# Side-chain replacements in a minibinder for an Aliivibrio sifiae BIG2 protein

The target was the BIG2 domain-containing protein from Aliivibrio sifiae.

Target sequence: MGHKLFPKYCLIIIVSGVLFACNFGNENDFKQSSRLVVFVGDEKNLQSAIKYSNGCTLDMTNKVQWHSSDPVYGSVDKGVLRAQRIGSTAITAHFDGMESENNIVFKVVDVKLQSIRLIPSSSTTSLDNTIRLMAMGKYTNNTNAKLFDISWVSSNPEVATVSNIGLVTPVAAGEATITVTVKNKIGVSKITVTDEKLDSSRVPLLGLLW

Starting 64-residue minibinder: MEKIKEFEEKIKGALSGKSNEFLKGYYEEFKEIVKNLSEEEKEKEAKIYLKNLPEILEVFKEDE

The predicted pose of the binder on its target:
């Protein structure tokens, strides 16, 4: 209220990760997207600052009162947004009767892993051939992506083993199921290993038989 | 050689008329992996990618 007689300043909010200090450059360096997408269950770190006309900023993240227009969709506390349900909410900060000059609108979407498919889903191979499996995740927004850093399990390692990158190595004739589990979703691939004759010529142990 | 050309034709056919970011990435991955391989090694990689492609395409049919 009485600050009209002092140097101009404003309260702003941003998504964390922008470097702050006295910035003698372009004011546009602090510009943040006013509309962002977040996923249900995510947290986003926000910052609030007083920005002075000389380009310097003062961190206010722990001093402002944070406000969410629709806390059911996304709540905010001490600069942490918690995305809760599909919907939209606008985040502002308040300090000493002043509202932030900008807001950030978060659109909360529900992009969850819906299913896992291992490709190929079944294979037959001989003892000297490996198989490379790919784990493909399908998400609720109808997108698909390779899954990485996942755990691979063989139902029968005496028949076929699997590496941490999905490389299946036959061990003996039989059947094994390779399984990947992420959260509560399961993908499987059936591996059949045969004693079928090798594609390449065998060299007898002594060579004298030939 | 034959399998490389066959994969490229099928993946480009699957991409025509409809944007699909997964298939674009699958093709770009193939191109990156094979760029420094011998022709024999390229053919081996193409066989793997070609063998898996029909099952990948089945995933997209489930979305329709």
């Amino acid at each position: 209220m009485g600050h009209k007689l002092f140097p101009k300043y404003c309260l702003i909010i941003i998504v964390s990760g922008v470097l702050f200090a006295c910035n003698f450059g372009n004011e546009n360096d602090f510009k943040q997207s006013s509309r962002l997408v977040v996923f249900v269950g995510d947290e986003k770190n926000l910052q609030s600052a007083i920005k002075y006309s000389n380009g310097c900023t003062l961190d206010m993240t722990n001093k402002v009162q944070w406000h969410s227009s629709d806390p059911v969709y996304g709540s905010v506390d001490k600069g942490v947004l918690r995305a809760q349900r599909i919907g939209s909410t606008a985040i502002t900060a308040h300090f000493d009767g002043m509202e932030s000059e900008n807001n950030i609108v978060f659109k909360v979407v529900d992009v969850k892993l819906q299913s896992i498919r291992l490709i190929p889903s079944s294979s037959t191979t001989s003892l000297d051939n490996t198989i490379r499996l790919m784990a493909m995740g399908k998400y609720t927004n109808n997108t698909n992506a390779k899954l990485f850093d996942i755990s691979w399990v063989s139902s029968n390692p005496e028949v076929a083993t699997v590496s941490n990158i999905g490389l299946v190595t036959p061990v003996a004739a039989g059947e094994a199921t390779i399984t990947v589990t992420v959260k509560n979703k399961i993908g499987v691939s059936k591996i059949t290993v045969t004693d079928e004759k090798l594609d390449s010529s065998r060299v007898p142990l002594l060579g004298l038989l030939w | 050689m034959e399998k490389i050309k066959e994969f490229e034709e099928k993946i480009k056919g699957a991409l025509s008329g409809k944007s699909n970011e997964f298939l674009k990435g699958y093709y770009e991955e193939f191109k990156e992996i094979v760029k420094n391989l011998s022709e024999e090694e390229k053919e081996k990689e193409a066989k793997i990618y070609l063998k898996n492609l029909p099952e990948i395409l089945e995933v997209f049919k489930e979305d329709e």

None of these binders was made or assayed, so every structure and binding effect described is a prediction.

## Trial 1: F22Q, I48Q, F60T, E62V

These four replacements were computed to be strongly unfavorable, and the starting design remained the incumbent. The binder's Phe22, in helix 2, had rested against target Met134, Met136, Asn144, Ala145 and Lys146. In helix 3, Phe60 had met Met136 and Asn144, Glu62 had formed a salt bridge with Arg117, and Ile48 had grazed Arg132. The variant could not be placed reliably, perhaps because it gave up two aromatic rings and a charge pair together.

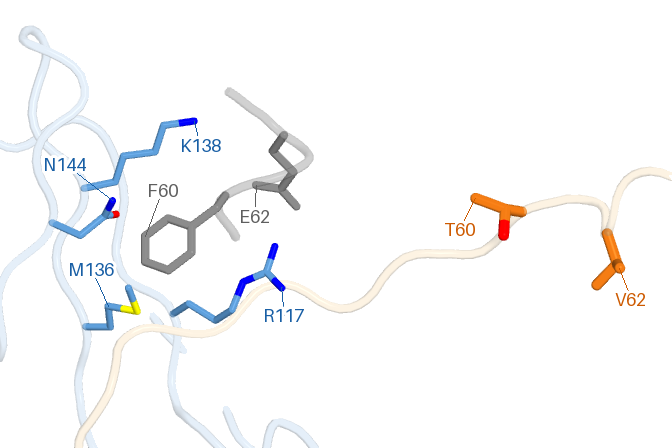
F60T and E62V overlaid on the earlier pose near Arg117, Met136, Lys138 and Asn144, with old side chains gray, new ones orange and target residues blue. The close-ups each come from a single predicted structure, whose polar contacts are dashed; the discussion ignores those that don't recur across predictions.

## Trial 2: F22L, E55D

The pair was far inferior to the incumbent by the score. No dependable binding mode emerged. Leucine kept binder position 22 hydrophobic but lacked the broad ring that had spanned five target residues. Aspartate kept the charge of Glu55, which had lain along target Ile119 and Pro120 and hydrogen-bonded to Ser121, but was one carbon shorter. Either loss of reach could have mattered.

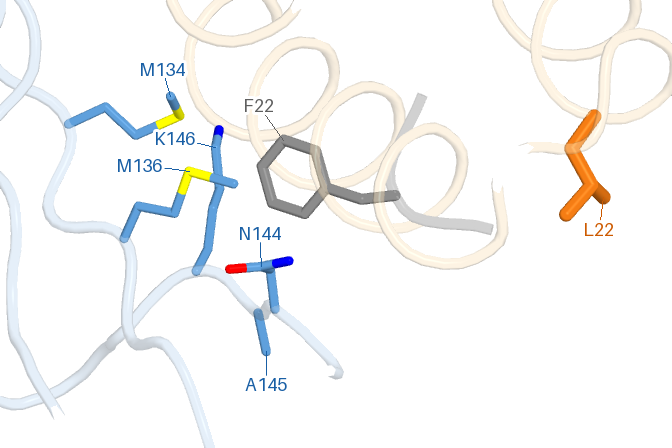
F22L overlaid on the earlier pose beside target Met134, Met136, Asn144, Ala145 and Lys146.

## Trial 3: E29Y, E45W, E55S, E62D

By the score, this variant fell far below the incumbent. The binder's Glu29, Glu45 and Glu62 had paired with target Lys146, Arg132 and Arg117, respectively. Two became uncharged aromatics and the third was shortened, while serine offered less surface toward Ile119 than Glu55 had. Weaker charge complementarity was a plausible cause, though the uncertain pose prevented a closer reading.

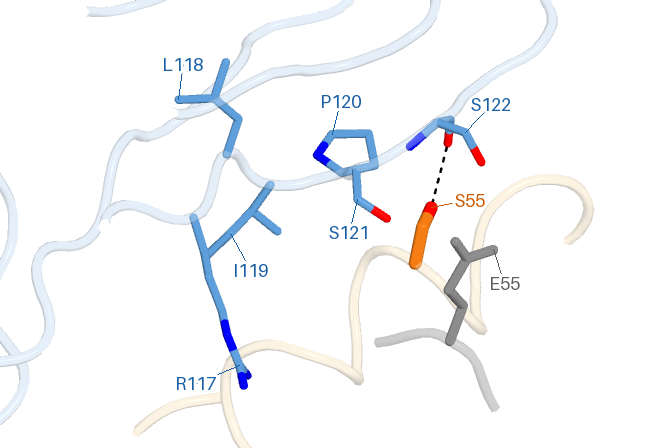
E55S beside target Ile119, Pro120 and Ser121.

## Trial 4: I48M, D63N

Together these were computed to be favorable, and the variant became the incumbent. Where the binder's Ile48 had only brushed target Arg132, Met48 packed against Thr130, Ile131, Arg132 and Leu167. Its longer, flexible side chain probably reached a patch that branched isoleucine could not. Asn63 gave up the salt bridge from Asp63 to target Lys138 and made only glancing contacts.

Elsewhere, binder Asn52 gained a hydrogen bond to the Arg132 backbone, while Glu55 lost a hydrogen bond to Ser121 and both Phe22 and Phe60 lost some packing. The methionine offered the likelier explanation, but neither replacement was tried alone.

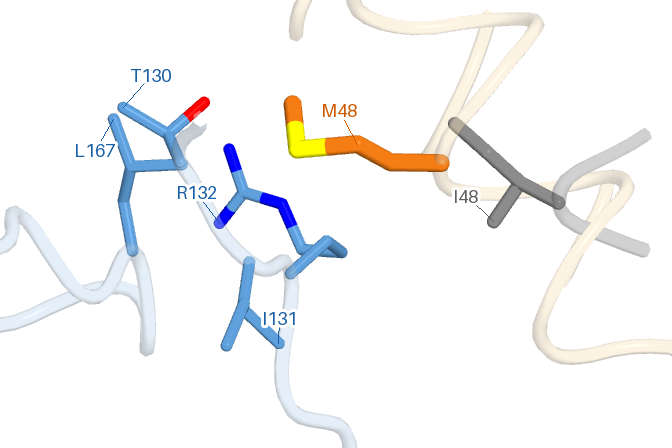
I48M among target Thr130, Ile131, Arg132 and Leu167.

## Trial 5: E29W, M48D, K51Y, F60Y

The computed effect was heavily unfavorable, and the incumbent stood. Tryptophan removed the binder's salt bridge to target Lys146, and aspartate put a short, charged group where Met48 had met largely nonpolar surface. Either could have accounted for the lack of a credible pose. Binder Lys51 had made no lasting target contact, and Tyr60 added only a hydroxyl to the ring beside target Asn144.

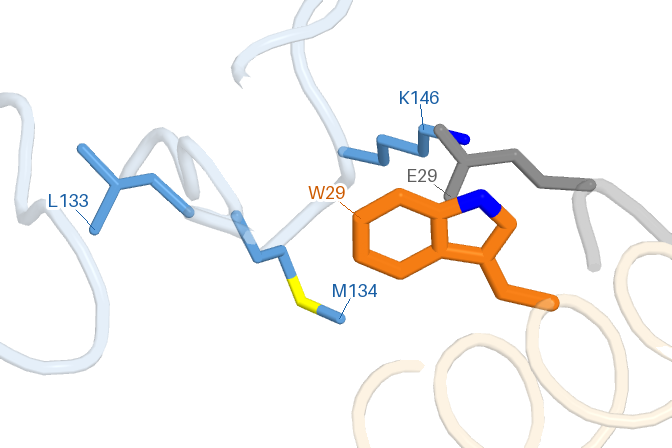
E29W near target Leu133, Met134 and Lys146.

## Trial 6: E29R, N52R, I56R, E62D

This set proved markedly inferior by the score, and its placement was unresolved. Binder Arg29 brought a positive charge to the site facing target Lys146. Arginines also displaced Asn52, with its bond to the Arg132 backbone, and Ile56, which had packed against Ile119 and Met134. Asp62 shortened the partner of Arg117. Repulsion and crowding on this basic, partly hydrophobic face were reasonable suspects.

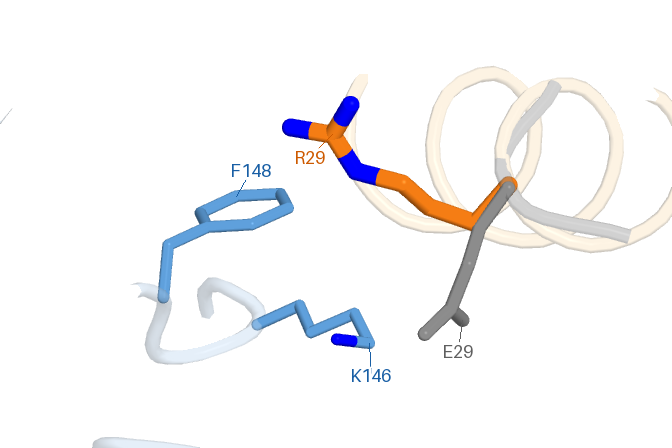
E29R overlaid on the earlier pose near target Lys146 and Phe148.

## Trial 7: F7L, L15K, K51N, E55I

Superior by the score, this variant took over as the incumbent. The binder's Glu55 had by then retained only its packing against target Ile119, whereas Ile55 met both Ile119 and Pro120. A hydrocarbon side chain plausibly suited those nonpolar neighbors better than a carboxylate. Binder positions 7, 15 and 51 had no persistent target contacts before or after, although they could have contributed through the fold.

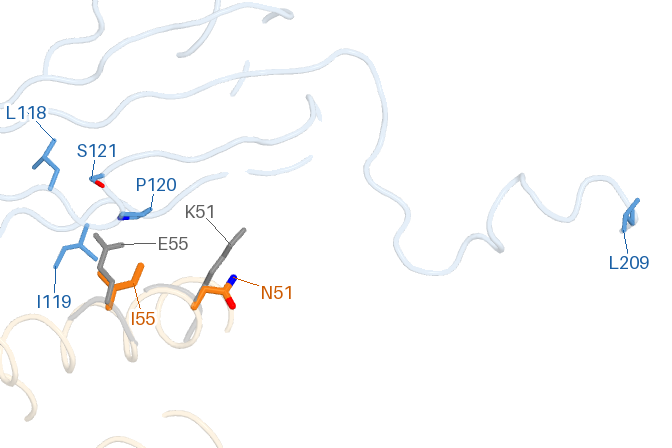
E55I and K51N near target Leu118, Ile119, Pro120 and Ser121.

## Trial 8: F22V, E45K, M48I, N52Y

The combination was computed to be very unfavorable relative to the incumbent. With no trustworthy pose, only the old contacts offered clues. Valine shrank the binder's Phe22, and the other three replacements all bore on target Arg132. Lys45 turned an attraction into a likely repulsion, Ile48 undid the methionine's longer reach, and Tyr52 put a bulky ring where a small amide had bonded to the backbone.

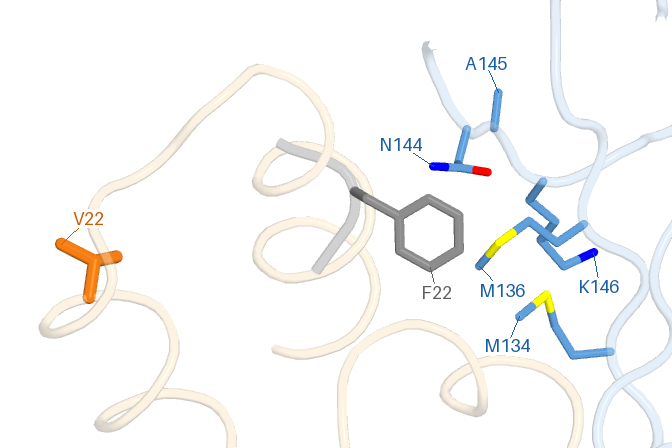
F22V overlaid on the earlier pose beside target Met134, Met136, Ala145 and Lys146.

## Trial 9: F22Y, E29L, N52Q, F60A

The score rated this variant much inferior to the incumbent. Its position on the target was uncertain. Binder Tyr22 added a hydroxyl that may not have fitted near target Met136 and Ala145, and Gln52 may have overshot the Arg132 backbone. Leu29 could not pair with the charge of Lys146, and Ala60 removed the ring beside Asn144. Their separate costs could not be distinguished.

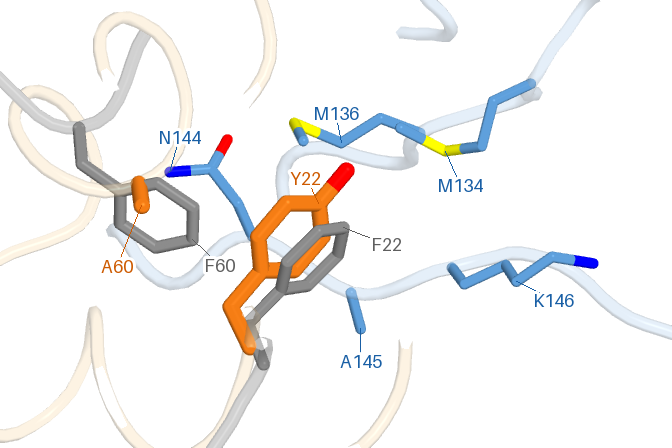
F22Y and F60A overlaid on the earlier pose near target Met134, Met136, Asn144 and Lys146.

## Trial 10: K12M, K31L, I56L, F60A

These replacements were computed to be favorable, and all four passed into the new incumbent. The binder's Ile56 had touched target Ile119, Met134 and Met136, but Leu56 kept only Met134. Ala60 lost contact with the target, and positions 12 and 31 stayed out of the interface.

Binder Tyr26, however, now packed against Met134 and hydrogen-bonded to the Ala135 backbone. Phe22 regained Asn144 while leaving Met134 and Lys146, and Ile55 left Pro120. Helix 2 seemed to have settled differently, possibly helped by the smaller residue at 60. Phe60 was dispensable here, suggesting that F60A alone did not explain trial 9.

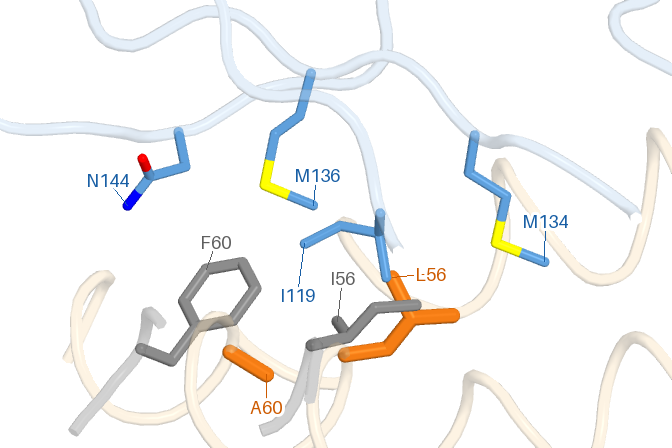
I56L and F60A near target Ile119, Met134, Met136 and Asn144.

## Trial 11: M48L, E62D

Though chemically conservative, the pair was greatly inferior by the score and yielded no convincing pose. Branched leucine may have been unable to follow the binder's Met48 into the patch around target Ile131 and Leu167. Glu62 had by then been hydrogen-bonding to target Asn144, and aspartate may have fallen short. E62D also appeared in trials 3 and 6, so the loss could not be assigned to position 48 alone.

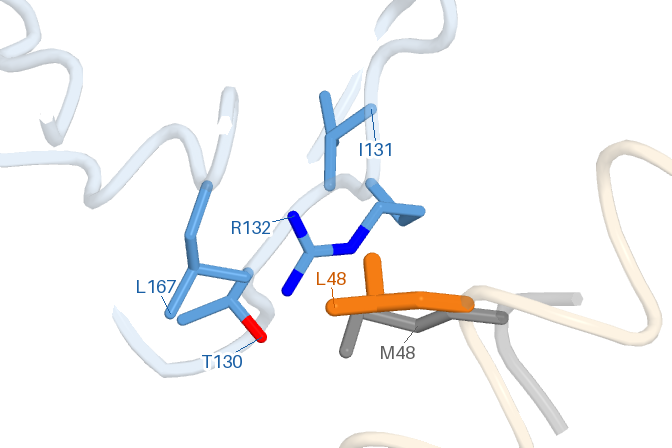
M48L overlaid on the earlier pose among target Thr130, Ile131, Arg132 and Leu167.

## Trial 12: F22M, V59A

Against the incumbent, these two were computed to be sharply unfavorable. The binder's Phe22 and Val59 had both packed against target Met136 and Asn144, from different helices. Exchanging a rigid ring for a flexible chain while trimming valine to alanine probably loosened this shared patch from both sides, though the variant could not be positioned well enough to confirm it.

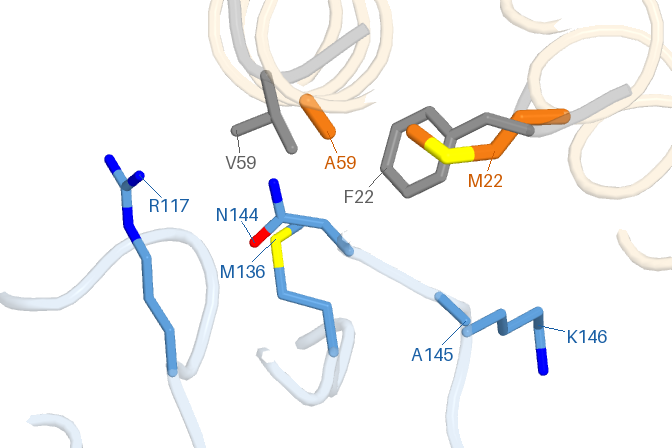
F22M and V59A overlaid on the earlier pose near target Arg117, Met136, Asn144 and Ala145.

## Trial 13: F22S, I33L, E45Q, I55M

This variant was inferior by a wide margin in the score and had no well-defined binding mode. Serine stripped away the binder's ring at 22, and Gln45 neutralized the partner of target Arg132. Leu33 and Met55 remained hydrophobic but changed the shapes that had met target Ile165 and Ile119, respectively. The first two replacements were more drastic, but the subtler ones could not be cleared.

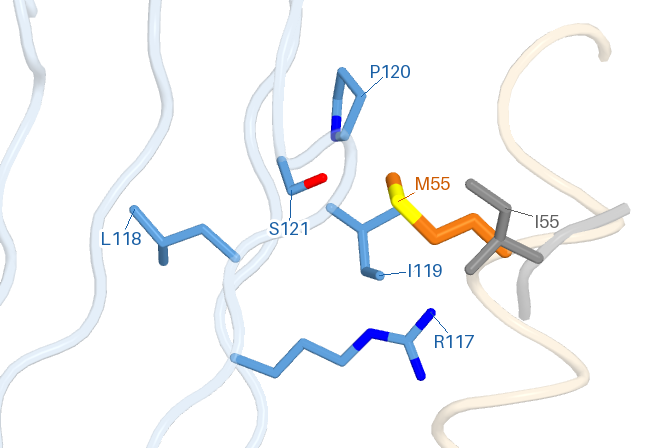
I55M overlaid on the earlier pose beside target Ile119, Pro120 and Ser121.

## Trial 14: S19A, N20A

The double replacement was superior by the score and became the incumbent. Neither binder position, both early in helix 2, held a contact with the target before or after, so contacts did not explain the gain. Alanine favors helices and may have steadied the segment carrying Phe22 and Tyr26.

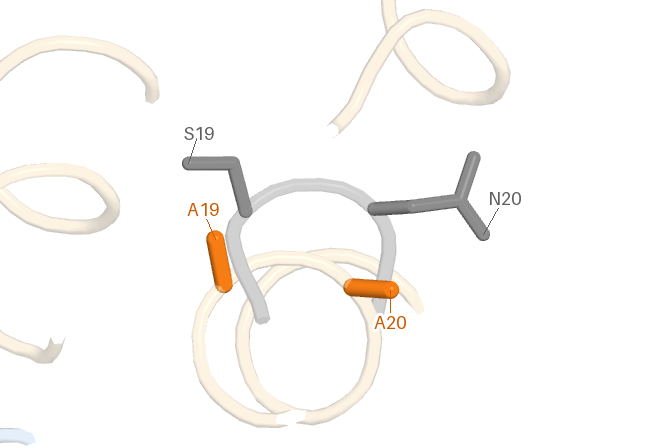
S19A and N20A, with no target residue near enough to be drawn.

## Trial 15: I4V, G13K

The computed effect was essentially neutral, and the incumbent was retained. Both positions lay in the binder's helix 1, and neither the old nor the new residues engaged the target. The fold apparently tolerated a smaller hydrophobic residue at 4 together with lysine at 13.

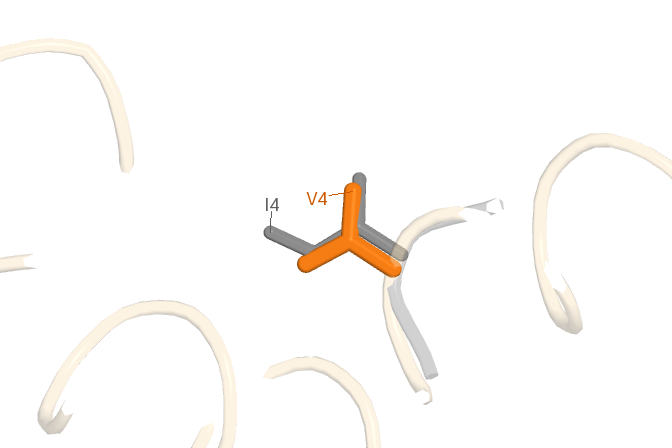
I4V, with no target residue in the view.

## Trial 16: G13K, L37A

This pair was computed to be severely unfavorable, leaving the incumbent in place. Neither original residue had made steady contact with the target, yet the variant could not be docked with confidence. Since G13K had been tolerated in trial 15, L37A was the likelier cause. The binder's Leu37, in the loop between helices 2 and 3, may have helped hold those helices in position.

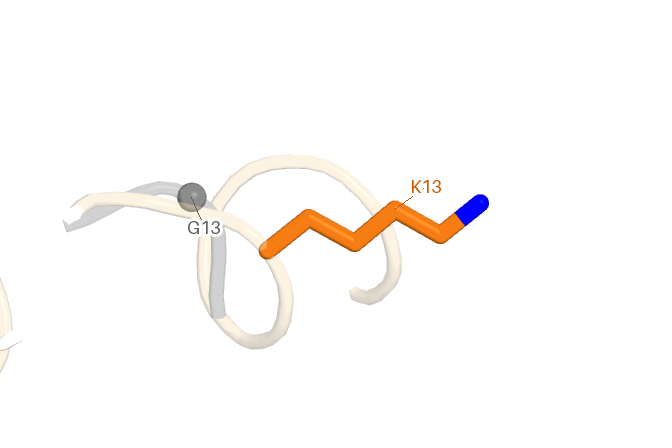
G13K, with no target residue close enough to appear.

## The final design and what the target wants

The best design overall came from trial 14. It was far superior to the start by the score and had a confidently predicted interface. It carried F7L, K12M, L15K, S19A, N20A, K31L, I48M, K51N, E55I, I56L, F60A and D63N.

Final sequence: MEKIKELEEKIMGAKSGKAAEFLKGYYEEFLEIVKNLSEEEKEKEAKMYLNNLPILLEVAKENE

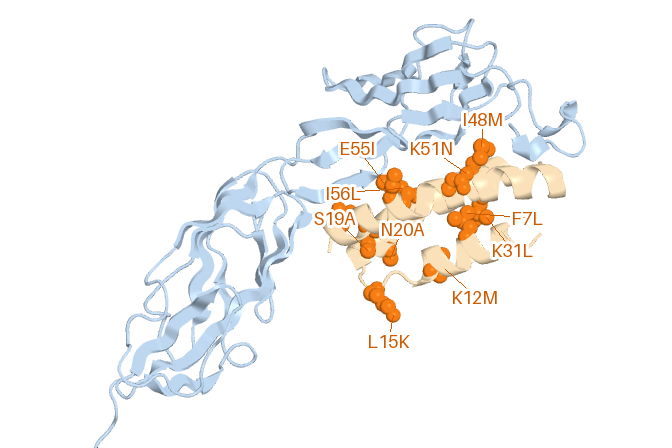
The final complex, with the target pale blue, the binder pale orange and side chains that differ from the start shown as orange spheres.

The predictions favored two helices laid across the target's strands. In binder helix 2, this meant aromatic Phe22 against target Met136, Asn144 and Ala145, and Tyr26 against Met134 and Lys146 with a hydrogen bond to the Ala135 backbone. Hydrophobic Ile33 covered Ile165.

In helix 3, the favored packing came from long, flexible Met48 in the patch formed by target Thr130, Ile131, Arg132 and Leu167, with aromatic Tyr49 over Arg132 and Met134. Aliphatic Ile55, Leu56 and Val59 met Ile119, Met134 and Met136, respectively.

The favored polar contacts were salt bridges from binder Glu29 to target Lys146 and from Glu45 to Arg132. The short amide of Asn52 hydrogen-bonded to the Arg132 backbone, and Glu62 and Asn63 to Asn144.

The predictions argued against replacing binder Phe22, Met48 or Asn52, removing or reversing the charges at 29 and 45, shortening Glu62, and trimming Leu37. These warnings all came from combined replacements, so the cost of each remained an inference.